Side-chain preferences of an antibody Fv against a transcriptional regulator from Bacilli

A helix-borne tryptophan, met by two heavy-chain loops, is the most distinctive residue of the site on this transcriptional regulator from Bacilli. Around it lie aromatic and aliphatic surfaces edged with charged side chains.

Target sequence: MILYKLGSIRTNNFNDPEIMKKIGSMWENVFNKYDIENANMYAVYEEYESDYKGDYTLSLYTTKEYDADTIEVSLNDMTLYRCENREEIPKVWAKIWEDEEQNIIERKYDRDFEQYNSDNTINILISTK

Starting antibody Fv: VH: EVQLVESGGGLVQPGGSLRLSCAASGFRLRISGIHWVRQAPGKGLEWVAYIDTLDDDTDYADSVKGRFTISADTSKNTAYLQMNSLRAEDTAVYYCSRSFYFGELSLTLNYWGQGTLVTVSS VL: DIQMTQSPSSLSASVGDRVTITCRASQAINYFLAWYQQKPGKAPKLLIYAAKVLQSGVPSRFSGSGSGTDFTLTISSLQPEDFATYYCQSYYGGITFGQGTKVEIK

A model of the two together, with the target as the first chain:
């Protein structure tokens, strides 16, 4: 599938005091520049420095066609972690990190996805070896 | 720059109803999680309700389920808390607060309003 | 639901003191813990998220540590503006606050 990049930030989960401001500003810029009402949206974790403790790029992508940078991806071989609602996102990420630490999964650290479904569920798709 | 302003608090009798408003400015309500958090006089913070303004998904504390309804009007950049069947223990300052949707930080409360007082008394 | 227990409920300290507040979760919450400061008559202010990451504009005398179930907020050298009530908050699968720790001038 082809995804169109609407915006991105460079950050770190554990040492960037500006992460919340960066995320907020990215979303405001995307809403101001693009008509994303009813668009299929993806949050994409990419350009990892190392593992989940390192720096990464967080990007917003859509399947809706825009004059924007694109990636072509296949989600078929990814390991799925489902969130029943947005409140579960933190604990599902905790589960992913725990599974990695326990060698239940082996992550590639190329691209990982949060897919926001119309039924309010979220799929966290982890690229695994 | 980012502001949340609560209004609609006041004195109400037990069993009565009240509607609180949370007007947002400096950001789009549509891209935020909105929470109501209350603080009874001399007490700690208690989470009350949450709305995902993108999908209108909601959740409530057990103490208010069936009595309170959170909603949002993204065209007015305003969230609401409809409070019905009010009880004395609902007496508190009610804050609205913002969170983000994405990643592990989706439930941190990074912006708060100044609060509105609700007093439930005979 | 996750329960958050803070200790102590209150403490008295002098300007320049090192202050330590603890927070215990009823189950493991990884790093998904925030700390808030609340001054009388004011809304809470986010200080720390992810157990140890300082929010922008928060003085470096504040620090957080811990993971899993046991967390600590430390103020390395207490200043007059730090007399307030401090709350921990779990954001693991929902929002739960600790009962608060009041820091008073000695």
């Amino acid at each position: 599938m082809i995804l169109y990049k609407l915006g991105s930030i460079r950050t770190n989960n554990f040492n960037d005091p500006e992460i919340m401001k960066k995320i907020g500003s990215m979303w405001e810029n995307v809403f101001n520049k693009y008509d994303i009402e009813n668009a299929n949206m993806y949050a994409v974790y990419e350009e990892y420095e190392s593992d989940y403790k390192g720096d990464y790029t967080l990007s917003l992508y859509t399947t809706k066609e825009y004059d924007a940078d694109t990636i072509e991806v296949s989600l078929n071989d990814m390991t799925l972690y489902r969130c029943e609602n947005r409140e579960e996102i933190p604990k599902v990420w905790a589960k992913i990190w725990e599974d990695e630490e326990q060698n239940i999964i082996e992550r590639k650290y190329d691209r990982d996805f949060e897919q926001y479904n119309s039924d309010n569920t979220i799929n966290i798709l982890i690229s695994t070896k | 720059e980012v502001q949340l302003v609560e209004s609609g608090g006041g004195l109400v009798q037990p069993g009565g109803s009240l509607r609180l408003s949370c007007a947002a400015s400096g950001f789009r309500l549509r891209i935020s999680g909105i929470h109501w958090v209350r603080q009874a006089p001399g007490k700690g913070l208690e989470w009350v309700a949450y709305i995902d303004t993108l999908d209108d998904d909601t959740d409530y504390a057990d103490s208010v389920k069936g009595r309170f309804t959170i909603s949002a009007d993204t065209s007015k950049n305003t969230a609401y808390l409809q409070m019905n069947s009010l009880r004395a223990e609902d007496t508190a300052v009610y804050y609205c607060s913002r969170s983000f949707y994405f990643g592990e930080l989706s439930l941190t409360l990074n912006y708060w309003g100044q609060g509105t007082l609700v007093t439930v008394s005979s | 639901d996750i329960q958050m227990t803070q200790s102590p409920s209150s403490l008295s300290a002098s300007v320049g003191d090192r202050v330590t507040i603890t927070c215990r979760a009823s189950q493991a919450i990884n790093y998904f813990l925030a700390w808030y400061q609340q001054k009388p008559g004011k809304a809470p202010k986010l200080l720390i998220y992810a157990a140890k990451v300082l929010q922008s504009g928060v003085p470096s005398r504040f620090s957080g540590s811990g993971s899993g179930t046991d967390f600590t907020l430390t103020i390395s050298s207490l200043q007059p503006e730090d007399f307030a009530t401090y709350y921990c908050q779990s954001y693991y699968g929902g929002i739960t606050f600790g009962q608060g720790t009041k820091v008073e001038i000695k």

All structures and binding effects are computed rather than measured, and may be mistaken. Binder residues are marked HC (heavy chain) or LC (light chain), and unmarked residues belong to the target. Numbering is sequential along each chain and follows no antibody scheme. Each step alters the parent sequence, the best design so far, and is judged against it.

1. HC Tyr50→Leu/LC Tyr92→Glu replaces rings resting against Glu87 and Lys91, respectively. The binder with these swaps is a weaker predicted hit than the parent sequence, which stands. Both new residues keep those partners, but the glutamate makes no salt bridge with Lys91, so its charge probably fails to repay the lost aromatic surface.

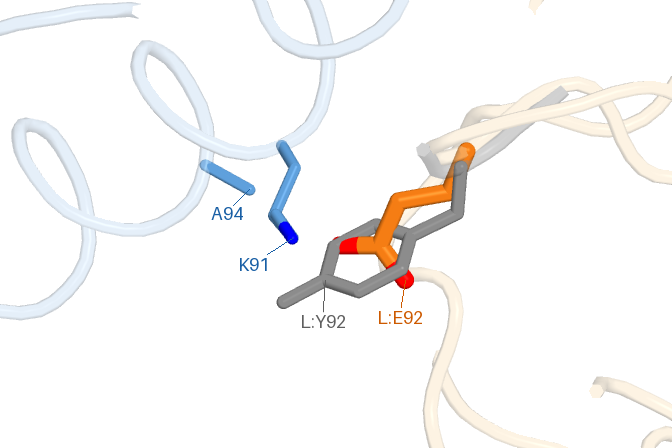
LC Tyr92→Glu beside Lys91 and Ala94, with the old side chain gray, the new one orange and target residues blue. In every panel, a dashed line is a polar contact in that particular model; some don't hold up in repeat predictions, and the text doesn't count them.

2. HC Arg98→Tyr/HC Gly103→Lys changes an arginine that grazes Gly24 and a glycine whose backbone hydrogen-bonds to Glu114. Under these swaps, predicted affinity goes down, and neither is kept. The tyrosine finds no lasting partner. The lysine meets Tyr45 and bonds to Asn13, but the Glu114 bond disappears and HC Glu104 loses Asn13, perhaps a poor exchange.

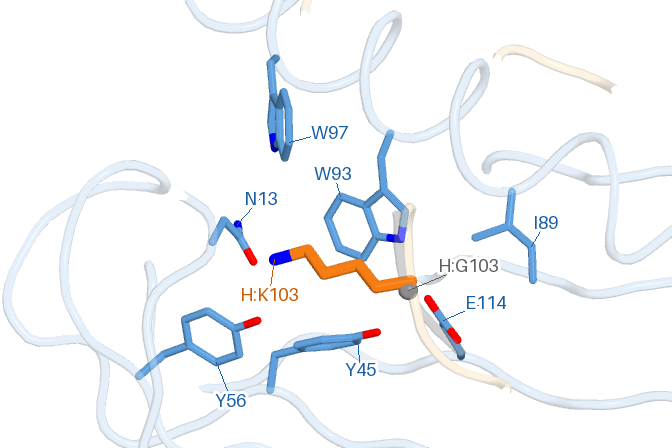
HC Gly103→Lys among target residues including Asn13, Tyr45 and Glu114.

3. HC Ile31→His/LC Val53→Tyr alters an isoleucine lying against Trp27, Glu28 and Phe31 and a valine against Phe14 and Asn15. What this produces is far weaker predicted binding, and the parent sequence stays. The complex cannot be modelled reliably, so no contacts explain the loss or assign it to either swap.

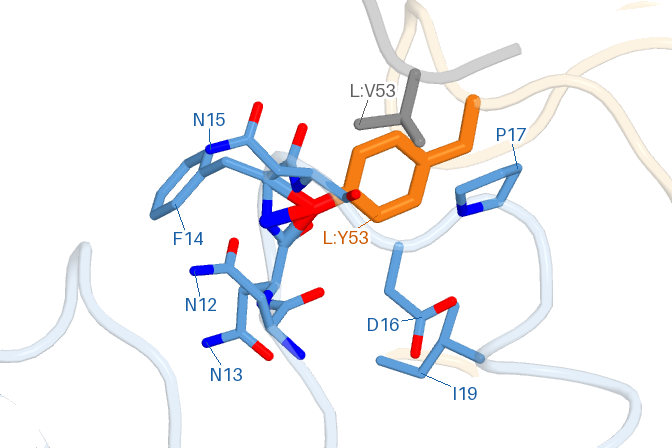
LC Val53→Tyr with target residues including Phe14, Asn15 and Asp16.

4. HC Leu54→Gln/HC Gly103→Phe replaces a leucine that brushes Arg86 and the glycine bonded to Glu114. This binder is predicted to be a comparable hit and is not adopted. The glutamine remains peripheral, while the phenylalanine reaches Ile23, Ala43, Tyr45 and Leu58. There appears to be room for a ring, whose burial may offset the lost backbone bond.

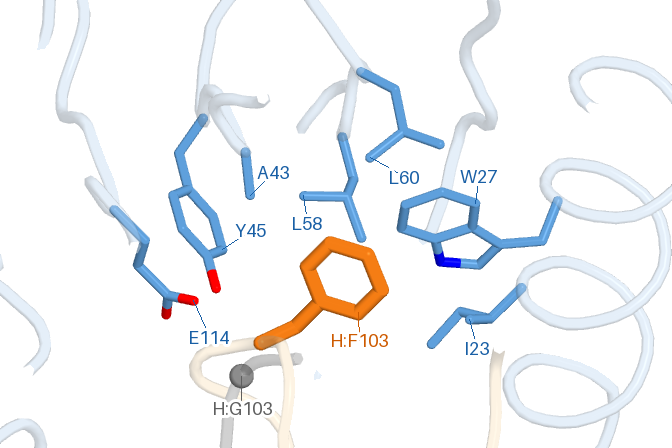
HC Gly103→Phe with target residues including Ile23, Ala43, Tyr45 and Leu58.

5. LC Val53→Ile/LC Ser56→Asn changes the valine on Phe14 and Asn15 and a serine hydrogen-bonded to Glu18 and, backbone to backbone, to Pro17. Under this pair, computed affinity falls, and the parent sequence is retained. The Phe14 contact and Glu18 bond survive, but the Asn15 contact and Pro17 bond do not, suggesting a poorer fit along this target loop.

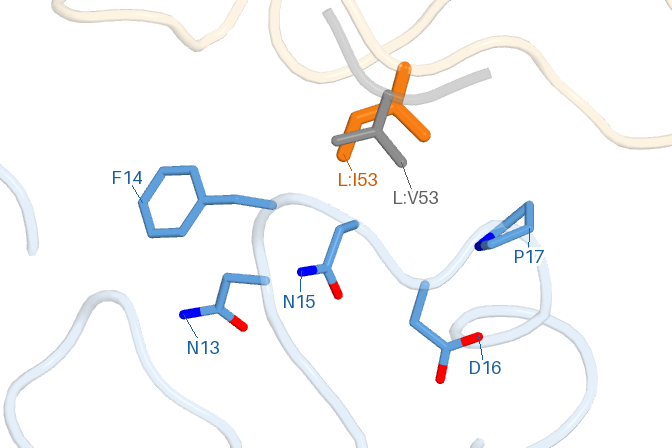
LC Val53→Ile beside the target stretch from Asn13 to Pro17.

6. HC Tyr50→Gln/HC Phe102→Gln removes one ring from Glu87 and another from Trp27, Ala43 and Tyr116. The result is essentially unaltered predicted binding, and neither swap is carried forward. HC Gln50 still meets Glu87, while HC Gln102 touches Leu58 and hydrogen-bonds to Trp27, which may compensate for the lost aromatic packing.

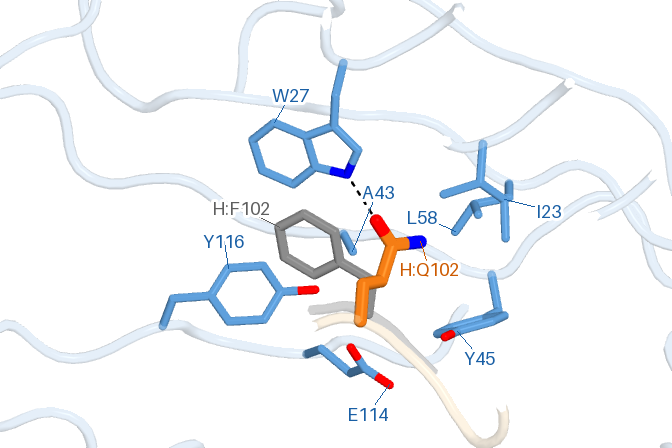
HC Phe102→Gln with target residues including Trp27, Ala43, Leu58 and Tyr116.

7. HC Leu54→Phe/HC Asn110→Tyr replaces the leucine near Arg86 and an asparagine against Met20. The binder with these swaps is a far stronger predicted hit and becomes the parent sequence. The tyrosine stays on Met20, the phenylalanine skims Ala39 and Met41, and HC Tyr101 gains contact with Trp27 and a hydrogen bond to Arg86. Aromatic rings suit methionine's polarizable sulfur, a plausible contribution, although neither swap can be credited alone.

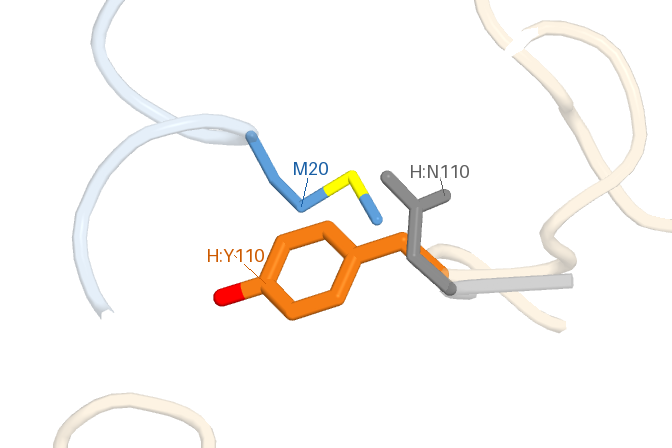
HC Asn110→Tyr beside target Met20.

8. HC Gly26→Thr/HC Arg28→Leu changes a glycine with no stable partner and an arginine that touches Phe31, bonds to Asn32 and holds Glu28 by a salt bridge and a backbone hydrogen bond. Under these swaps, expected affinity goes down, and both are dropped. Neither new residue engages the target steadily, so loss of the arginine's polar network is the likely cause.

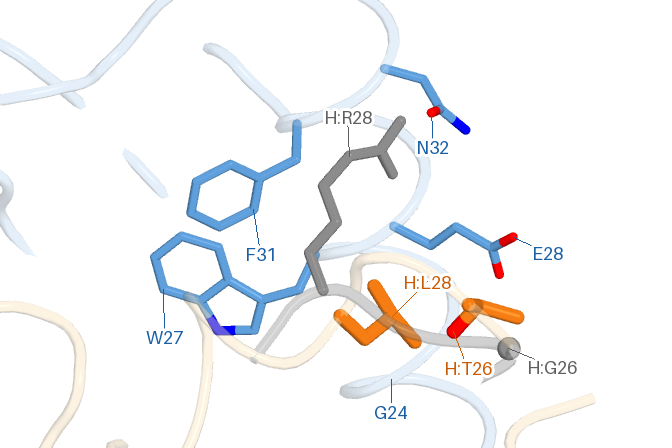
HC Gly26→Thr/HC Arg28→Leu with target residues including Glu28, Phe31 and Asn32.

9. LC Val53→Thr/LC Tyr92→Glu alters the valine on Phe14 and Asn15 and the tyrosine on Lys91. What the pair produces is far weaker modelled binding, leaving the parent sequence in place. The threonine bonds to the Phe14 backbone but leaves Asn15, and HC Tyr101 loses Trp27. The glutamate again meets Lys91 without a salt bridge, suggesting that a ring better suits this lysine's aliphatic stem.

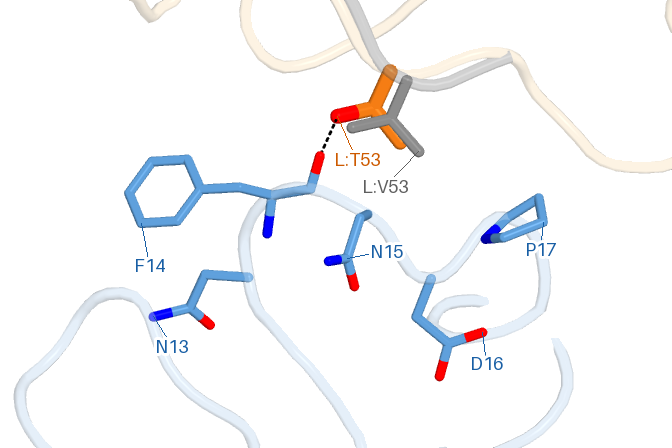
LC Val53→Thr beside the target stretch from Asn13 to Pro17.

10. LC Val53→Thr/LC Tyr91→Lys combines the same valine swap with replacement of a tyrosine on Pro90. This binder is a comparable predicted hit and is not retained. The threonine bonds to the Phe14 backbone and now keeps Asn15, while the lysine only grazes Glu87 and Pro90. Threonine thus seems tolerable, which points to LC Tyr92→Glu as the main liability in step 9.

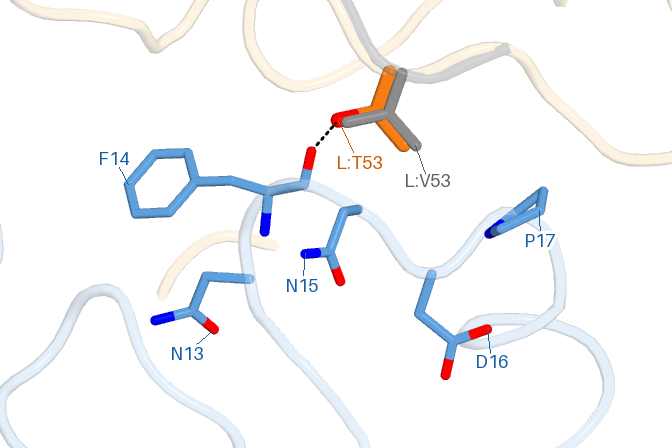
LC Val53→Thr with target residues including Phe14 and Asn15.

11. HC Asp59→Tyr/LC Ser56→Lys replaces an aspartate close to the like-charged Glu87 and the serine bonded to Glu18. Under these swaps, predicted affinity declines, and the parent sequence stands. The tyrosine lies against Asn85 and Glu87, and the lysine forms a salt bridge with Glu18. These apparently favorable contacts do not explain the result, though HC Tyr101 again loses Trp27.

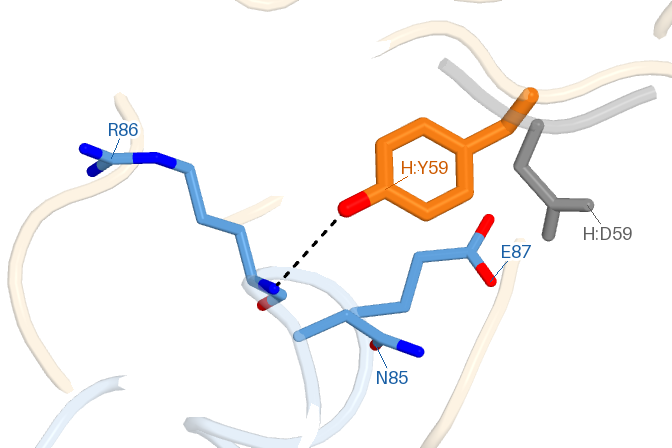
HC Asp59→Tyr beside target Asn85, Arg86 and Glu87.

12. HC Gly33→Ser/HC Phe100→Pro changes a glycine without a lasting partner and a ring against Met20, Ile23 and Gly24. What this produces is tighter predicted binding, and both swaps enter the parent sequence. The serine stays unengaged, the proline keeps Met20 and Ile23, and the HC Gly103 backbone gains a bond to Tyr116. Proline restricts the backbone and may hold CDR-H3 in a suitable shape, although the serine could also contribute.

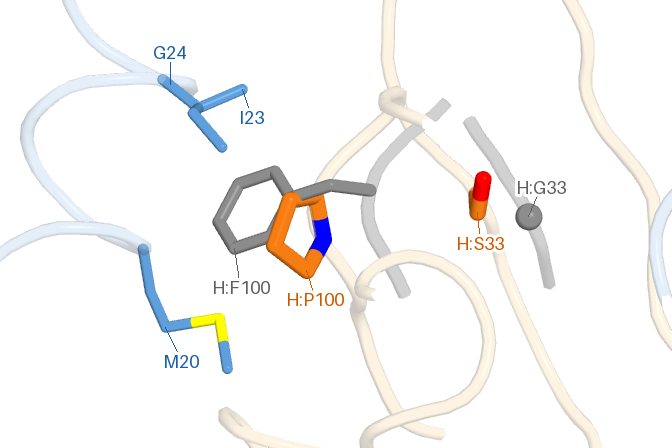
HC Gly33→Ser/HC Phe100→Pro with target Met20, Ile23 and Gly24.

13. HC Gly103→Arg/LC Tyr31→Arg alters the glycine now bonded to Tyr116 and a tyrosine on Phe14 and Trp97. Under this pair, computed affinity holds steady, and the parent sequence is unchanged. HC Arg103 keeps the backbone bond, touches Leu58 and hydrogen-bonds to Asn13, Tyr45 and Tyr56, while LC Arg31 retains only Phe14. The cost of burying a charge, and a lost salt bridge between HC Arg30 and Glu37, may cancel the gains.

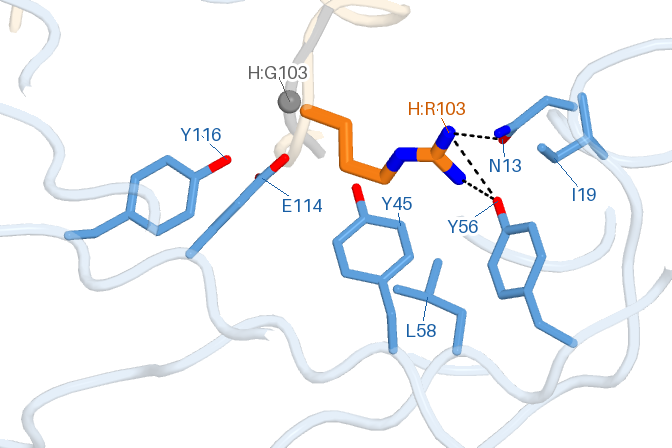
HC Gly103→Arg with target residues including Asn13, Tyr45, Tyr56 and Tyr116.

14. HC Glu104→Pro/LC Phe32→Asn replaces a glutamate on Pro90, near the like-charged Glu114, and a ring on Pro90 and Trp97. The binder with these swaps is a stronger predicted hit and becomes the parent sequence. The proline settles against Trp93 and Trp97, the asparagine bonds to the Pro90 backbone, and HC Gly103 bonds to Glu114 instead of Tyr116. Relieved repulsion and proline's fit against the tryptophans probably help, though the swaps' effects cannot be separated.

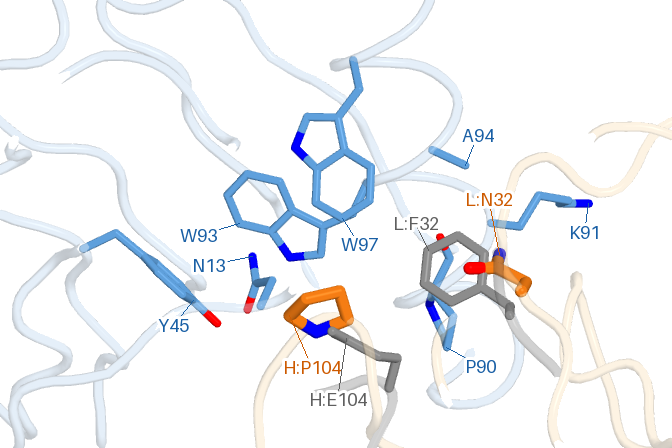
HC Glu104→Pro/LC Phe32→Asn with target residues including Pro90, Trp93 and Trp97.

15. HC Phe54→Ile/HC Leu107→Lys changes a ring now seated against Trp27, Ile36 and Met41 and a leucine on Glu87 and Pro90. What these swaps produce is far weaker predicted binding, and both are discarded. The isoleucine reaches only Trp27, and the lysine leaves Pro90 without forming a salt bridge to Glu87. Lost nonpolar contact at either position could be responsible.

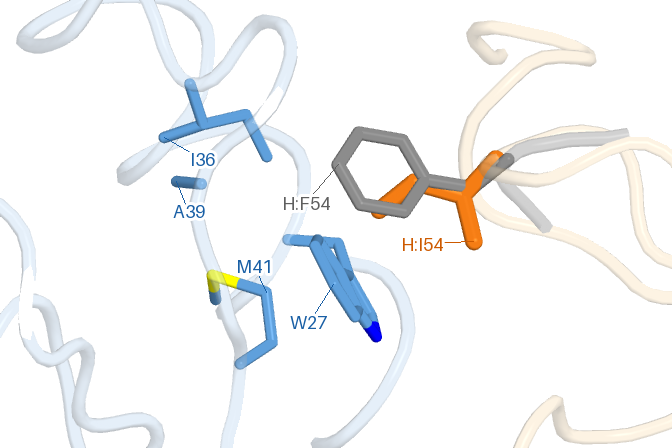
HC Phe54→Ile with target Trp27, Ile36, Ala39 and Met41.

The best design overall emerges from step 14 and is predicted to bind far more tightly than the starting Fv. It carries HC Gly33→Ser/HC Leu54→Phe/HC Phe100→Pro/HC Glu104→Pro/HC Asn110→Tyr/LC Phe32→Asn.

Final sequence: VH: EVQLVESGGGLVQPGGSLRLSCAASGFRLRISSIHWVRQAPGKGLEWVAYIDTFDDDTDYADSVKGRFTISADTSKNTAYLQMNSLRAEDTAVYYCSRSPYFGPLSLTLYYWGQGTLVTVSS VL: DIQMTQSPSSLSASVGDRVTITCRASQAINYNLAWYQQKPGKAPKLLIYAAKVLQSGVPSRFSGSGSGTDFTLTISSLQPEDFATYYCQSYYGGITFGQGTKVEIK

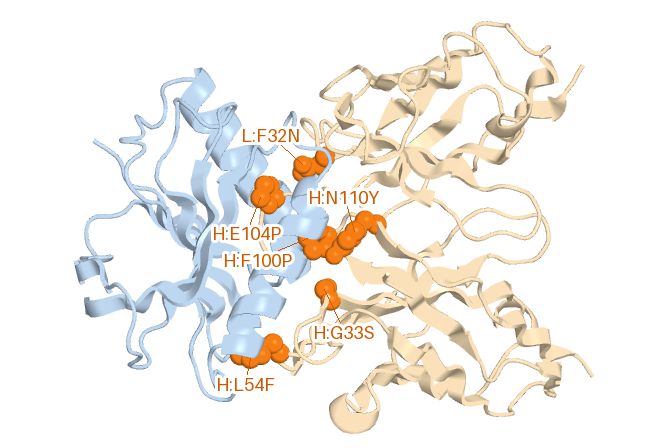
The whole final complex, with the target pale blue, the binder pale orange and side chains that differ from the start as orange spheres.

Although paired swaps leave individual contributions uncertain, the predictions favor rings on this target's nonpolar surfaces: phenylalanine at HC 54 by Trp27 and Met41, tyrosine at HC 110 and proline at HC 100 by Met20, and proline at HC 104 by Trp93 and Trp97. They also favor keeping isoleucine at HC 31, leucine at HC 107, tyrosine at LC 92 and a small branched residue at LC 53. The preferred polar partners are arginine at HC 28 for Glu28 and Asn32, serine at LC 56 for Pro17 and Glu18, and asparagine at LC 32 for the Pro90 backbone. Glycine suffices at HC 103, where larger residues add contacts without predicted gain. The predictions argue against an acid beside Glu114, and against trading a well-seated side chain for a charge merely because an opposite charge lies nearby.